Biochemist: What surface does this 80-residue minibinder cover on its target, a VapC family toxin from a type II toxin-antitoxin system of Halobacteria?

The target sequence is MSVPDRVVFDIEPIVAHADDEPGSESVEEYLNAITAENATGYISRVNLTEIRYIIARKYDRNVADEYLDWLLDLGLTPVNIEALWDNAAEYVIEYNPSLGDSFALATAEAVDGTLLVGADDDYDDITTVAIERFREDPA

The starting binder is SEMLEELREALRRFERAAEAGDEEEAEKAAEVVREILVDYKLDVIRETGGYVSVNEIIRALPLSEEDRRIIAEWKRFRAR

A model of the two together, with the target as the first chain:
């Protein structure tokens, strides 16, 4: 499978990977490409905040800390809010996604990358950034 | 261990359902397999203080060739 040169992660693929949900193997292909330096991976600081508390609530703080340390050590590049906040607000105005999704979209636009998302139809109207899905909705 | 025996039982349950064409039972058994492997992963993370993936857990477990064949089928089933 060929992964894009620049991959931006929203929270769904990362949580699916952390929880070993269906599709986690597909996410792992993107992460392996980043580890191998065949792709560059990005993630908004806002999305990292969300991933931390989602995993901590599902399991505990220690598991969340260990997962995030591992994830960032792979070479994911965090993108700071200063570069994103104004365009994220524009995404909320135009498309009414969640705040976290607006930062993921703003990140993909800022780095000219492909946003990796789940099966949700919320991205069907987005034309400003390239989108790939890591899984199909099972039904 | 208890967890290993639970995993083997869930793998056999998945295999039987898949061979019988019982899609609903196969989905239920596949979810049980995932839950057990996640529990193994969490135990290891808590004991060692470092993250491990489910694939690393699978590689380390003393599984038979038959168990590993069923796991490969389980992975293909999940990928549908």
């Amino acid at each position: 499978m060929s992964v894009p040169d620049r991959v931006v992660f929203d929270i769904e693929p990362i949580v699916a990977h952390a929880d070993d949900e269906p599709g986690s193997e597909s996410v792992e292909e993107y992460l392996n490409a980043i580890t191998a330096e065949n792709a560059t991976g990005y993630i908004s600081r806002v999305n990292l905040t969300e991933i931390r508390y989602i995993i901590a609530r599902k399991y505990d703080r220690n598991v969340a800390d260990e997962y995030l340390d591992w994830l960032l050590d792979l070479g994911l590049t965090p993108v700071n809010i200063e570069a994103l906040w104004d365009n994220a607000a524009e995404y909320v105005i135009e498309y009414n996604p969640s705040l976290g999704d607006s930062f993921a979209l703003a990140t993909a636009e800022a780095v000219d990358g492909t946003l990796l998302v789940g099966a949700d139809d919320d991205y069907d109207d987005i034309t400003t950034v390239a989108i790939e899905r890591f899984r199909e909705d099972p039904a | 261990s208890e967890m290993l025996e639970e995993l083997r039982e869930a793998l056999r349950r998945f295999e039987r359902a898949a061979e019988a064409g019982d899609e609903e039972e196969a989905e239920k058994a596949a979810e049980v397999v995932r839950e057990i492997l996640v529990d193994y992963k969490l135990d290891v993370i808590r004991e060692t203080g470092g993250y491990v993936s489910v694939n690393e857990i699978i590689r380390a477990l003393p599984l038979s060739e038959e168990d590993r064949r069923i796991i490969a089928e389980w992975k293909r089933f999940r990928a549908r």

Structural biologist: It covers an acidic stretch around the target's Asp19, Asp20 and Glu21, and a neighbouring helical face bearing Tyr59, Val63, Glu66, Tyr67 and Trp70. The binder meets these mainly with helix 2, helped by the following loop and helices 3 and 4. All structures and shifts in binding here are computed predictions, unconfirmed by measurement.

Biochemist: The first trial is L42W, in the binder's helix 2. How does it fare?

Structural biologist: Predicted affinity increases. Leu42 rests against the target's Tyr59 and Val63. Tryptophan keeps both, reaches Ala18 and Tyr67, and hydrogen bonds to Tyr59. Its broad ring may suit this partly aromatic surface, although salt bridges to the target's Asp19, Asp20 and Glu25 disappear. This becomes the baseline, the best design so far, on which new changes are made.

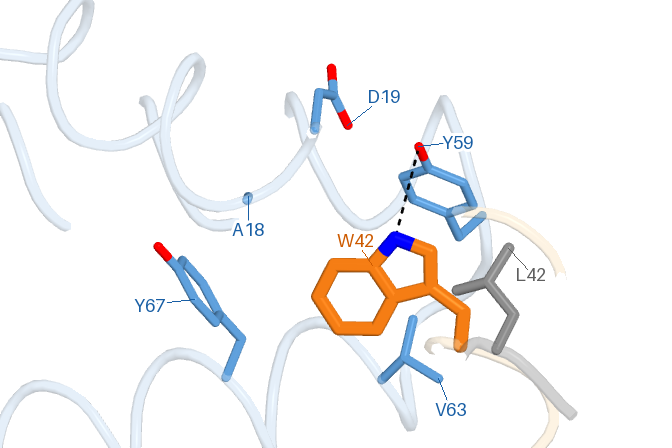
L42W, with the old side chain in gray, the new one in orange, and target residues Ala18, Asp19, Tyr59, Val63 and Tyr67 in blue. Dashes in these pictures mark polar contacts in a single prediction; a bond that most other predictions lack is treated as absent in the text.

Biochemist: What about W42L together with E56D in helix 3?

Structural biologist: The pair scores below the baseline. Leucine gives up tryptophan's wider contacts while those salt bridges return, and binder residue 56 has no lasting target contact in either form. Given the first trial, the reversal probably contributes, but the effect of E56D alone is unknown. Trp42 stays.

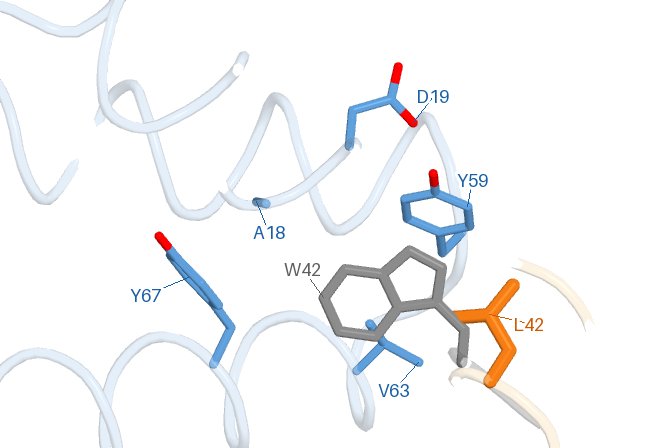
W42L beside target residues Ala18, Tyr59, Val63 and Tyr67.

Biochemist: And R34N in helix 2, with W74R in helix 4?

Structural biologist: Together they are expected to hurt. The binder's Arg34 hydrogen bonds to the backbone of target Asp19 and lies against Asp20, whereas the shorter asparagine only grazes them. Binder residue 74 skims Asp20 either way. The binder also loses Val38's contact with Asp20 and Arg78's bond to the target's Glu21 backbone. Lost reach is plausible, but neither change can be singled out.

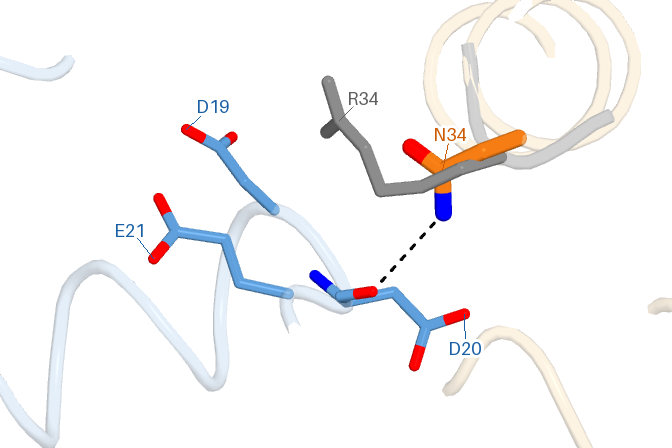
R34N near target residues Asp19, Asp20 and Glu21.

Biochemist: What does R78H do in helix 4?

Structural biologist: It is predicted to destabilize the complex. In the baseline, Arg78 hydrogen bonds to the target backbone at Asp20 and Glu21, and rests on Asp20 with a salt bridge. Histidine, shorter and mostly uncharged, leans on target Pro22 instead, apparently a poor substitute in this acidic loop. Some helix 2 contacts are lost too.

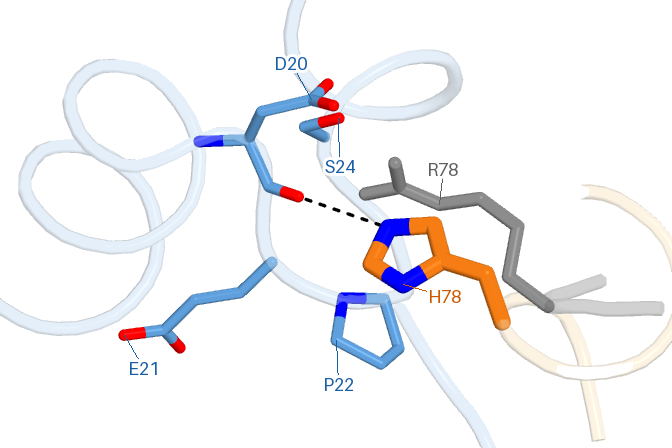
R78H with target residues Asp20, Glu21, Pro22 and Ser24.

Biochemist: How does N55Y, in helix 3, compare?

Structural biologist: It scores below the baseline. There, Asn55 only brushes the target's Glu25 and Glu28, and the bulkier tyrosine finds no steady partner. The binder's Arg78 even regains its salt bridge to Glu25, so the contacts don't readily explain the decline.

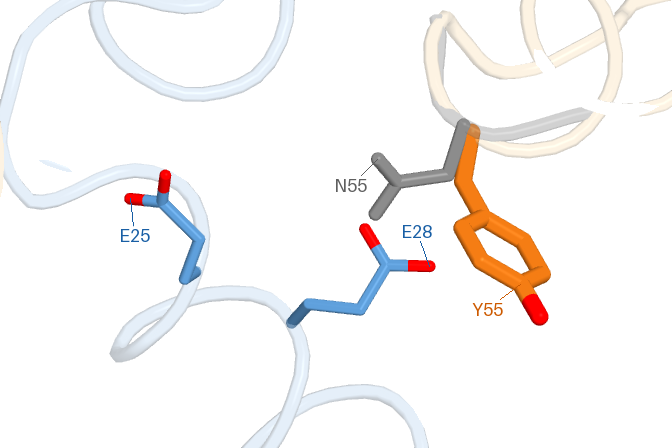
N55Y alongside target residues Glu25 and Glu28.

Biochemist: And K75M, in helix 4?

Structural biologist: Predicted affinity decreases. Lys75 has a glancing contact with target Glu25, which methionine lacks. Removing a positive charge near an acidic surface may cost some longer-range attraction, though the evidence is thin.

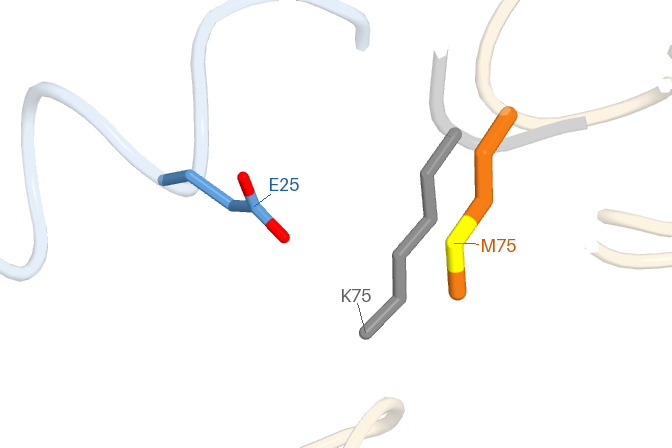
K75M and the target's Glu25.

Biochemist: What happens with W42A?

Structural biologist: Predicted affinity is about unchanged, and the baseline keeps Trp42. Alanine touches only target Tyr59. Meanwhile the binder's Arg34 and Arg78 regain salt bridges to the target's Asp19 and Glu25, and its Ile45 reaches target Val63, which may compensate. Since alanine roughly matches tryptophan while leucine falls short, size alone cannot explain this position.

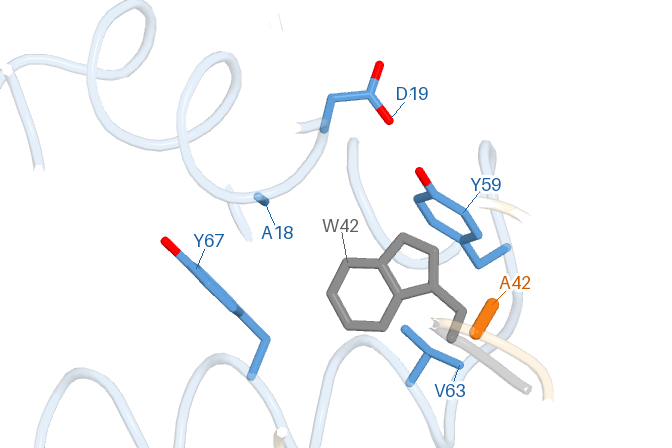
W42A facing target residues Ala18, Tyr59, Val63 and Tyr67.

Biochemist: How about Y51I, in the loop after helix 2?

Structural biologist: It scores far below the baseline. Tyr51 nestles against the target's His17, Tyr67 and Trp70. With isoleucine, the binder cannot be placed reliably, so there are no new contacts to read. A short, branched side chain probably cannot replace tyrosine among those rings.

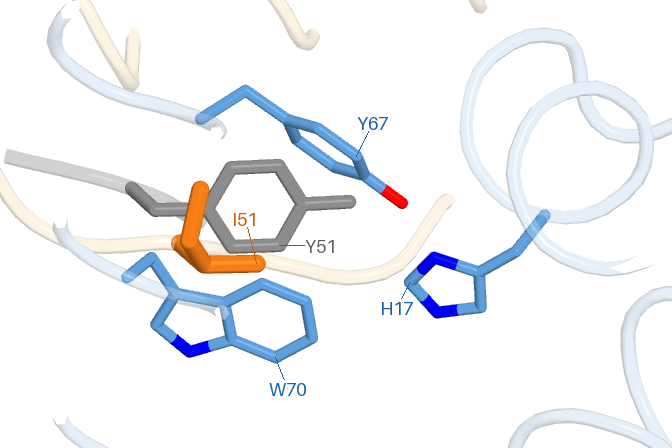
Y51I with target residues His17, Tyr67 and Trp70.

Biochemist: What comes of R78Y?

Structural biologist: Predicted affinity decreases sharply, and the binder's position becomes uncertain. Tyrosine is large but neutral, so it presumably cannot reproduce arginine's salt bridge and backbone hydrogen bonds at the target's acidic loop.

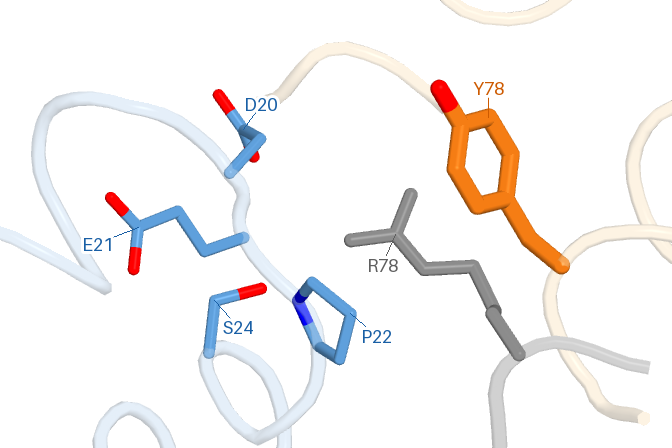
R78Y near target residues Asp20, Glu21, Pro22 and Ser24.

Biochemist: And V38F, in helix 2?

Structural biologist: That change is expected to hurt badly. Val38 sits against the target's Asp19 and Asp20, and no trustworthy arrangement of the complex emerges with phenylalanine. The space may be too tight for a ring, though that is an inference.

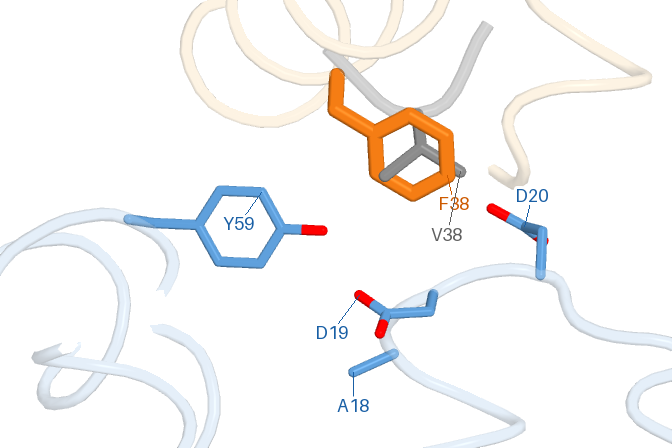
V38F beside target residues Ala18, Asp19, Asp20 and Tyr59.

Biochemist: Further along that helix, what does R46Q do?

Structural biologist: It is predicted to destabilize the complex greatly. Arg46 forms a salt bridge with target Asp60 and touches Val63. Neutral glutamine keeps the Val63 contact but loses the bridge, which suggests that the charge pairing is what matters.

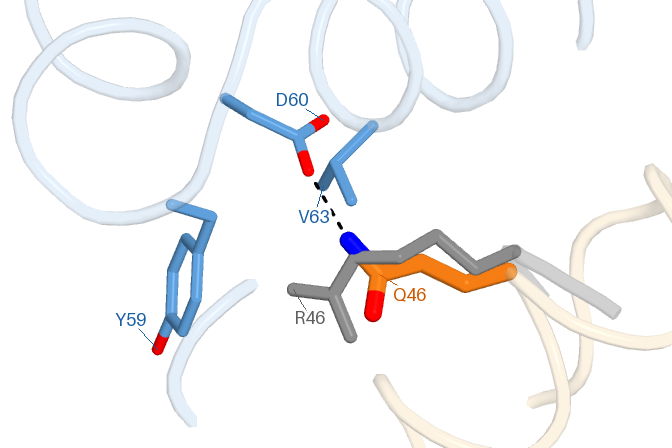
R46Q with target residues Tyr59, Asp60 and Val63.

Biochemist: What about I45L, next door?

Structural biologist: Predicted affinity increases greatly, and Leu45 joins Trp42 in the baseline. Both isomers lie against target Glu66. Elsewhere, hydrogen bonds to the target's Tyr59 and Glu21 vanish, binder Val38 leaves Asp20, and binder Arg34 approaches the like charge of target Lys58, so the contacts don't account for the gain. Leucine generally favors helices more than isoleucine and branches farther from the backbone, which might improve the fit.

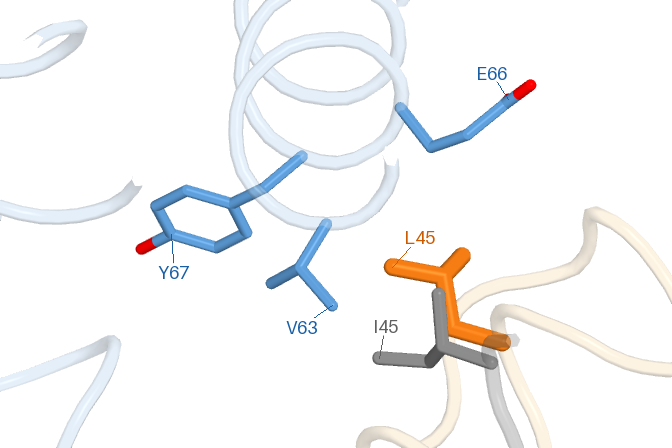
I45L facing target residues Val63, Glu66 and Tyr67.

Biochemist: How do E31D in helix 2 and G50E in the loop fare together?

Structural biologist: They score above the baseline, and both are carried forward. Neither position holds a target contact before or after, but the binder's Val38 returns to target Asp20 and its Arg78 again bonds to the Glu21 backbone. The effect may be indirect, through the binder's shape or positioning, and cannot be assigned to either change.

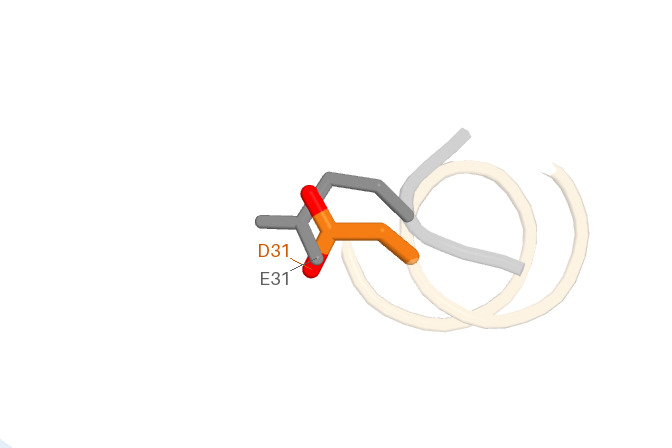
E31D, with no target residue close enough to be drawn.

Biochemist: What is the result of K41N, in helix 2?

Structural biologist: A large decrease in predicted affinity. Lys41 donates a hydrogen bond to the backbone of target Ala18. Asparagine is polar too, but makes no persistent contact, probably because it is too short. The binder's Arg46 also slips off target Val63.

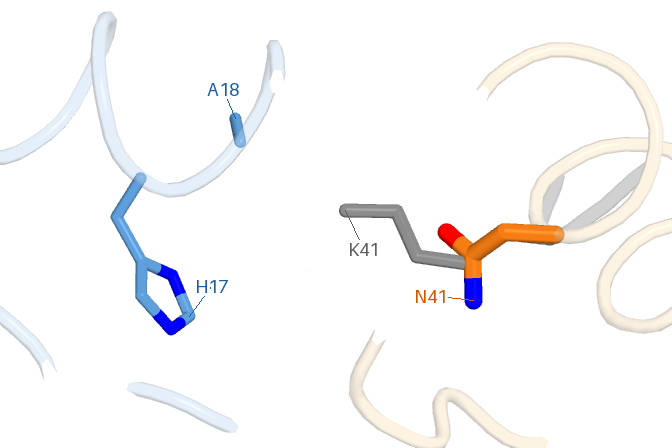
K41N near target residues His17 and Ala18.

Biochemist: And Y51F?

Structural biologist: It is expected to hurt a great deal. Phenylalanine still meets the target's His17, Tyr67 and Trp70, while binder Arg78 loses its bond to the Glu21 backbone. Keeping the ring is evidently not enough. Both replacements here lack tyrosine's hydroxyl, which suggests that it matters, although no contact shows why.

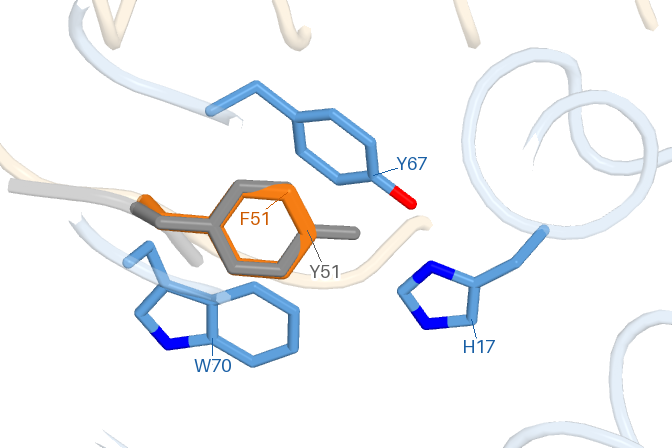
Y51F beside target residues His17, Tyr67 and Trp70.

Biochemist: Where does K41L land?

Structural biologist: It scores far below the baseline. Leucine's side chain cannot hydrogen bond to target Ala18 and finds no other steady contact. Binder Leu45 gains target Tyr67, but the binder's Val38 and Arg78 lose contacts with the acidic loop. Taken with asparagine, this suggests a need for lysine's long reach and charged tip.

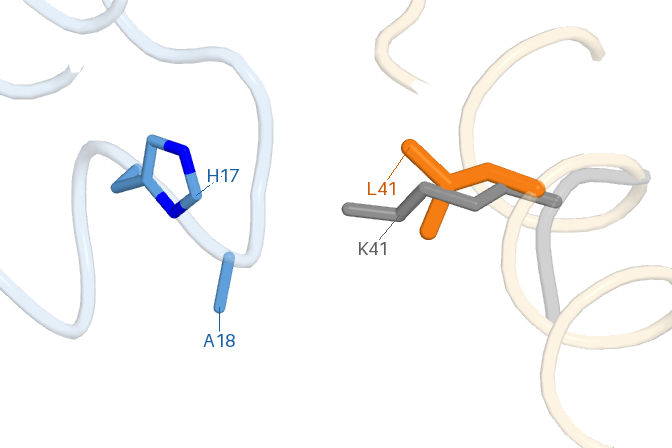
K41L with target residues His17 and Ala18.

Biochemist: What happens with R78V?

Structural biologist: It is predicted to destabilize the complex severely. Valine merely grazes target Pro22, giving up arginine's hold on Asp20 and Glu21, and binder Val38 loses Asp20 as well. Like histidine and tyrosine, it lacks the long, positively charged side chain that this loop seems to prefer.

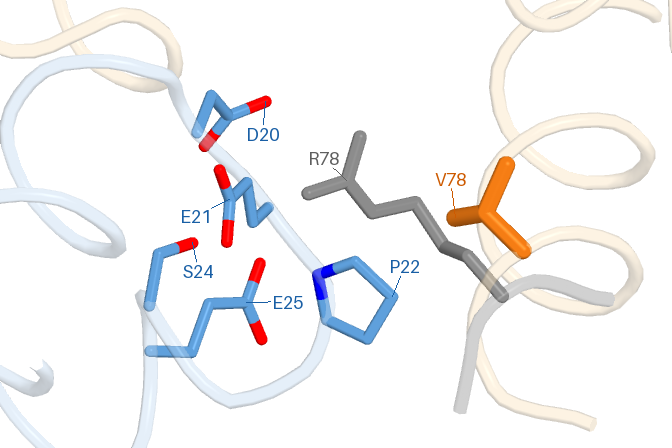
R78V alongside target residues Asp20, Glu21, Pro22, Ser24 and Glu25.

Biochemist: Which design is best overall?

Structural biologist: The one carrying E31D, L42W, I45L and G50E. It scores far above the starting design, and its interface is predicted with confidence.

Its sequence is SEMLEELREALRRFERAAEAGDEEEAEKAADVVREILVDYKWDVLRETGEYVSVNEIIRALPLSEEDRRIIAEWKRFRAR

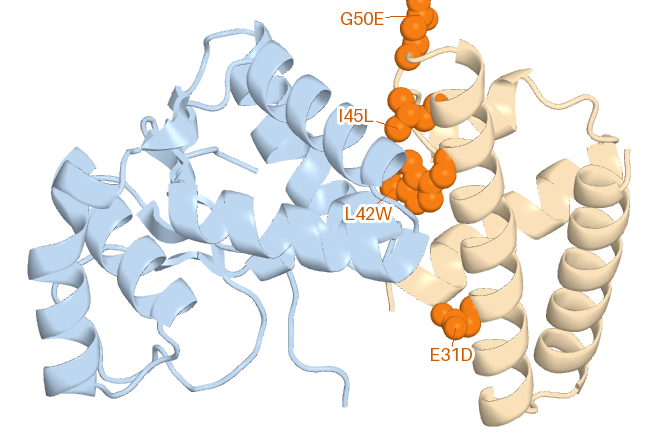
The whole final complex, with the target in pale blue, the binder in pale orange, and side chains that differ from the start as orange spheres.

Biochemist: So what does this target want from a binder?

Structural biologist: The predictions favor long, positive side chains that reach its acids and backbone oxygens: the binder's Arg78 at target Asp20 and Glu21, Arg46 at target Asp60, and Lys41 at target Ala18. Binder Arg34, at target Asp19, may belong with them, though it is never changed alone.

They also favor tyrosine, hydroxyl included, at binder position 51 against the target's His17, Tyr67 and Trp70. In the binder's helix 2, they prefer a compact valine at 38 and leucine over isoleucine at 45. Position 42 follows no simple rule, with tryptophan ahead of leucine but about level with alanine. The binder's Asp31 and Glu50 are favored as a pair, without steady target contacts of their own.

The predictions argue against shortening or neutralizing those basic side chains, putting a bulky ring at 38, or trading Tyr51 for a purely hydrophobic residue. Even the binder's fringe deserves care, since tyrosine at 55 and methionine at 75 are each expected to hurt.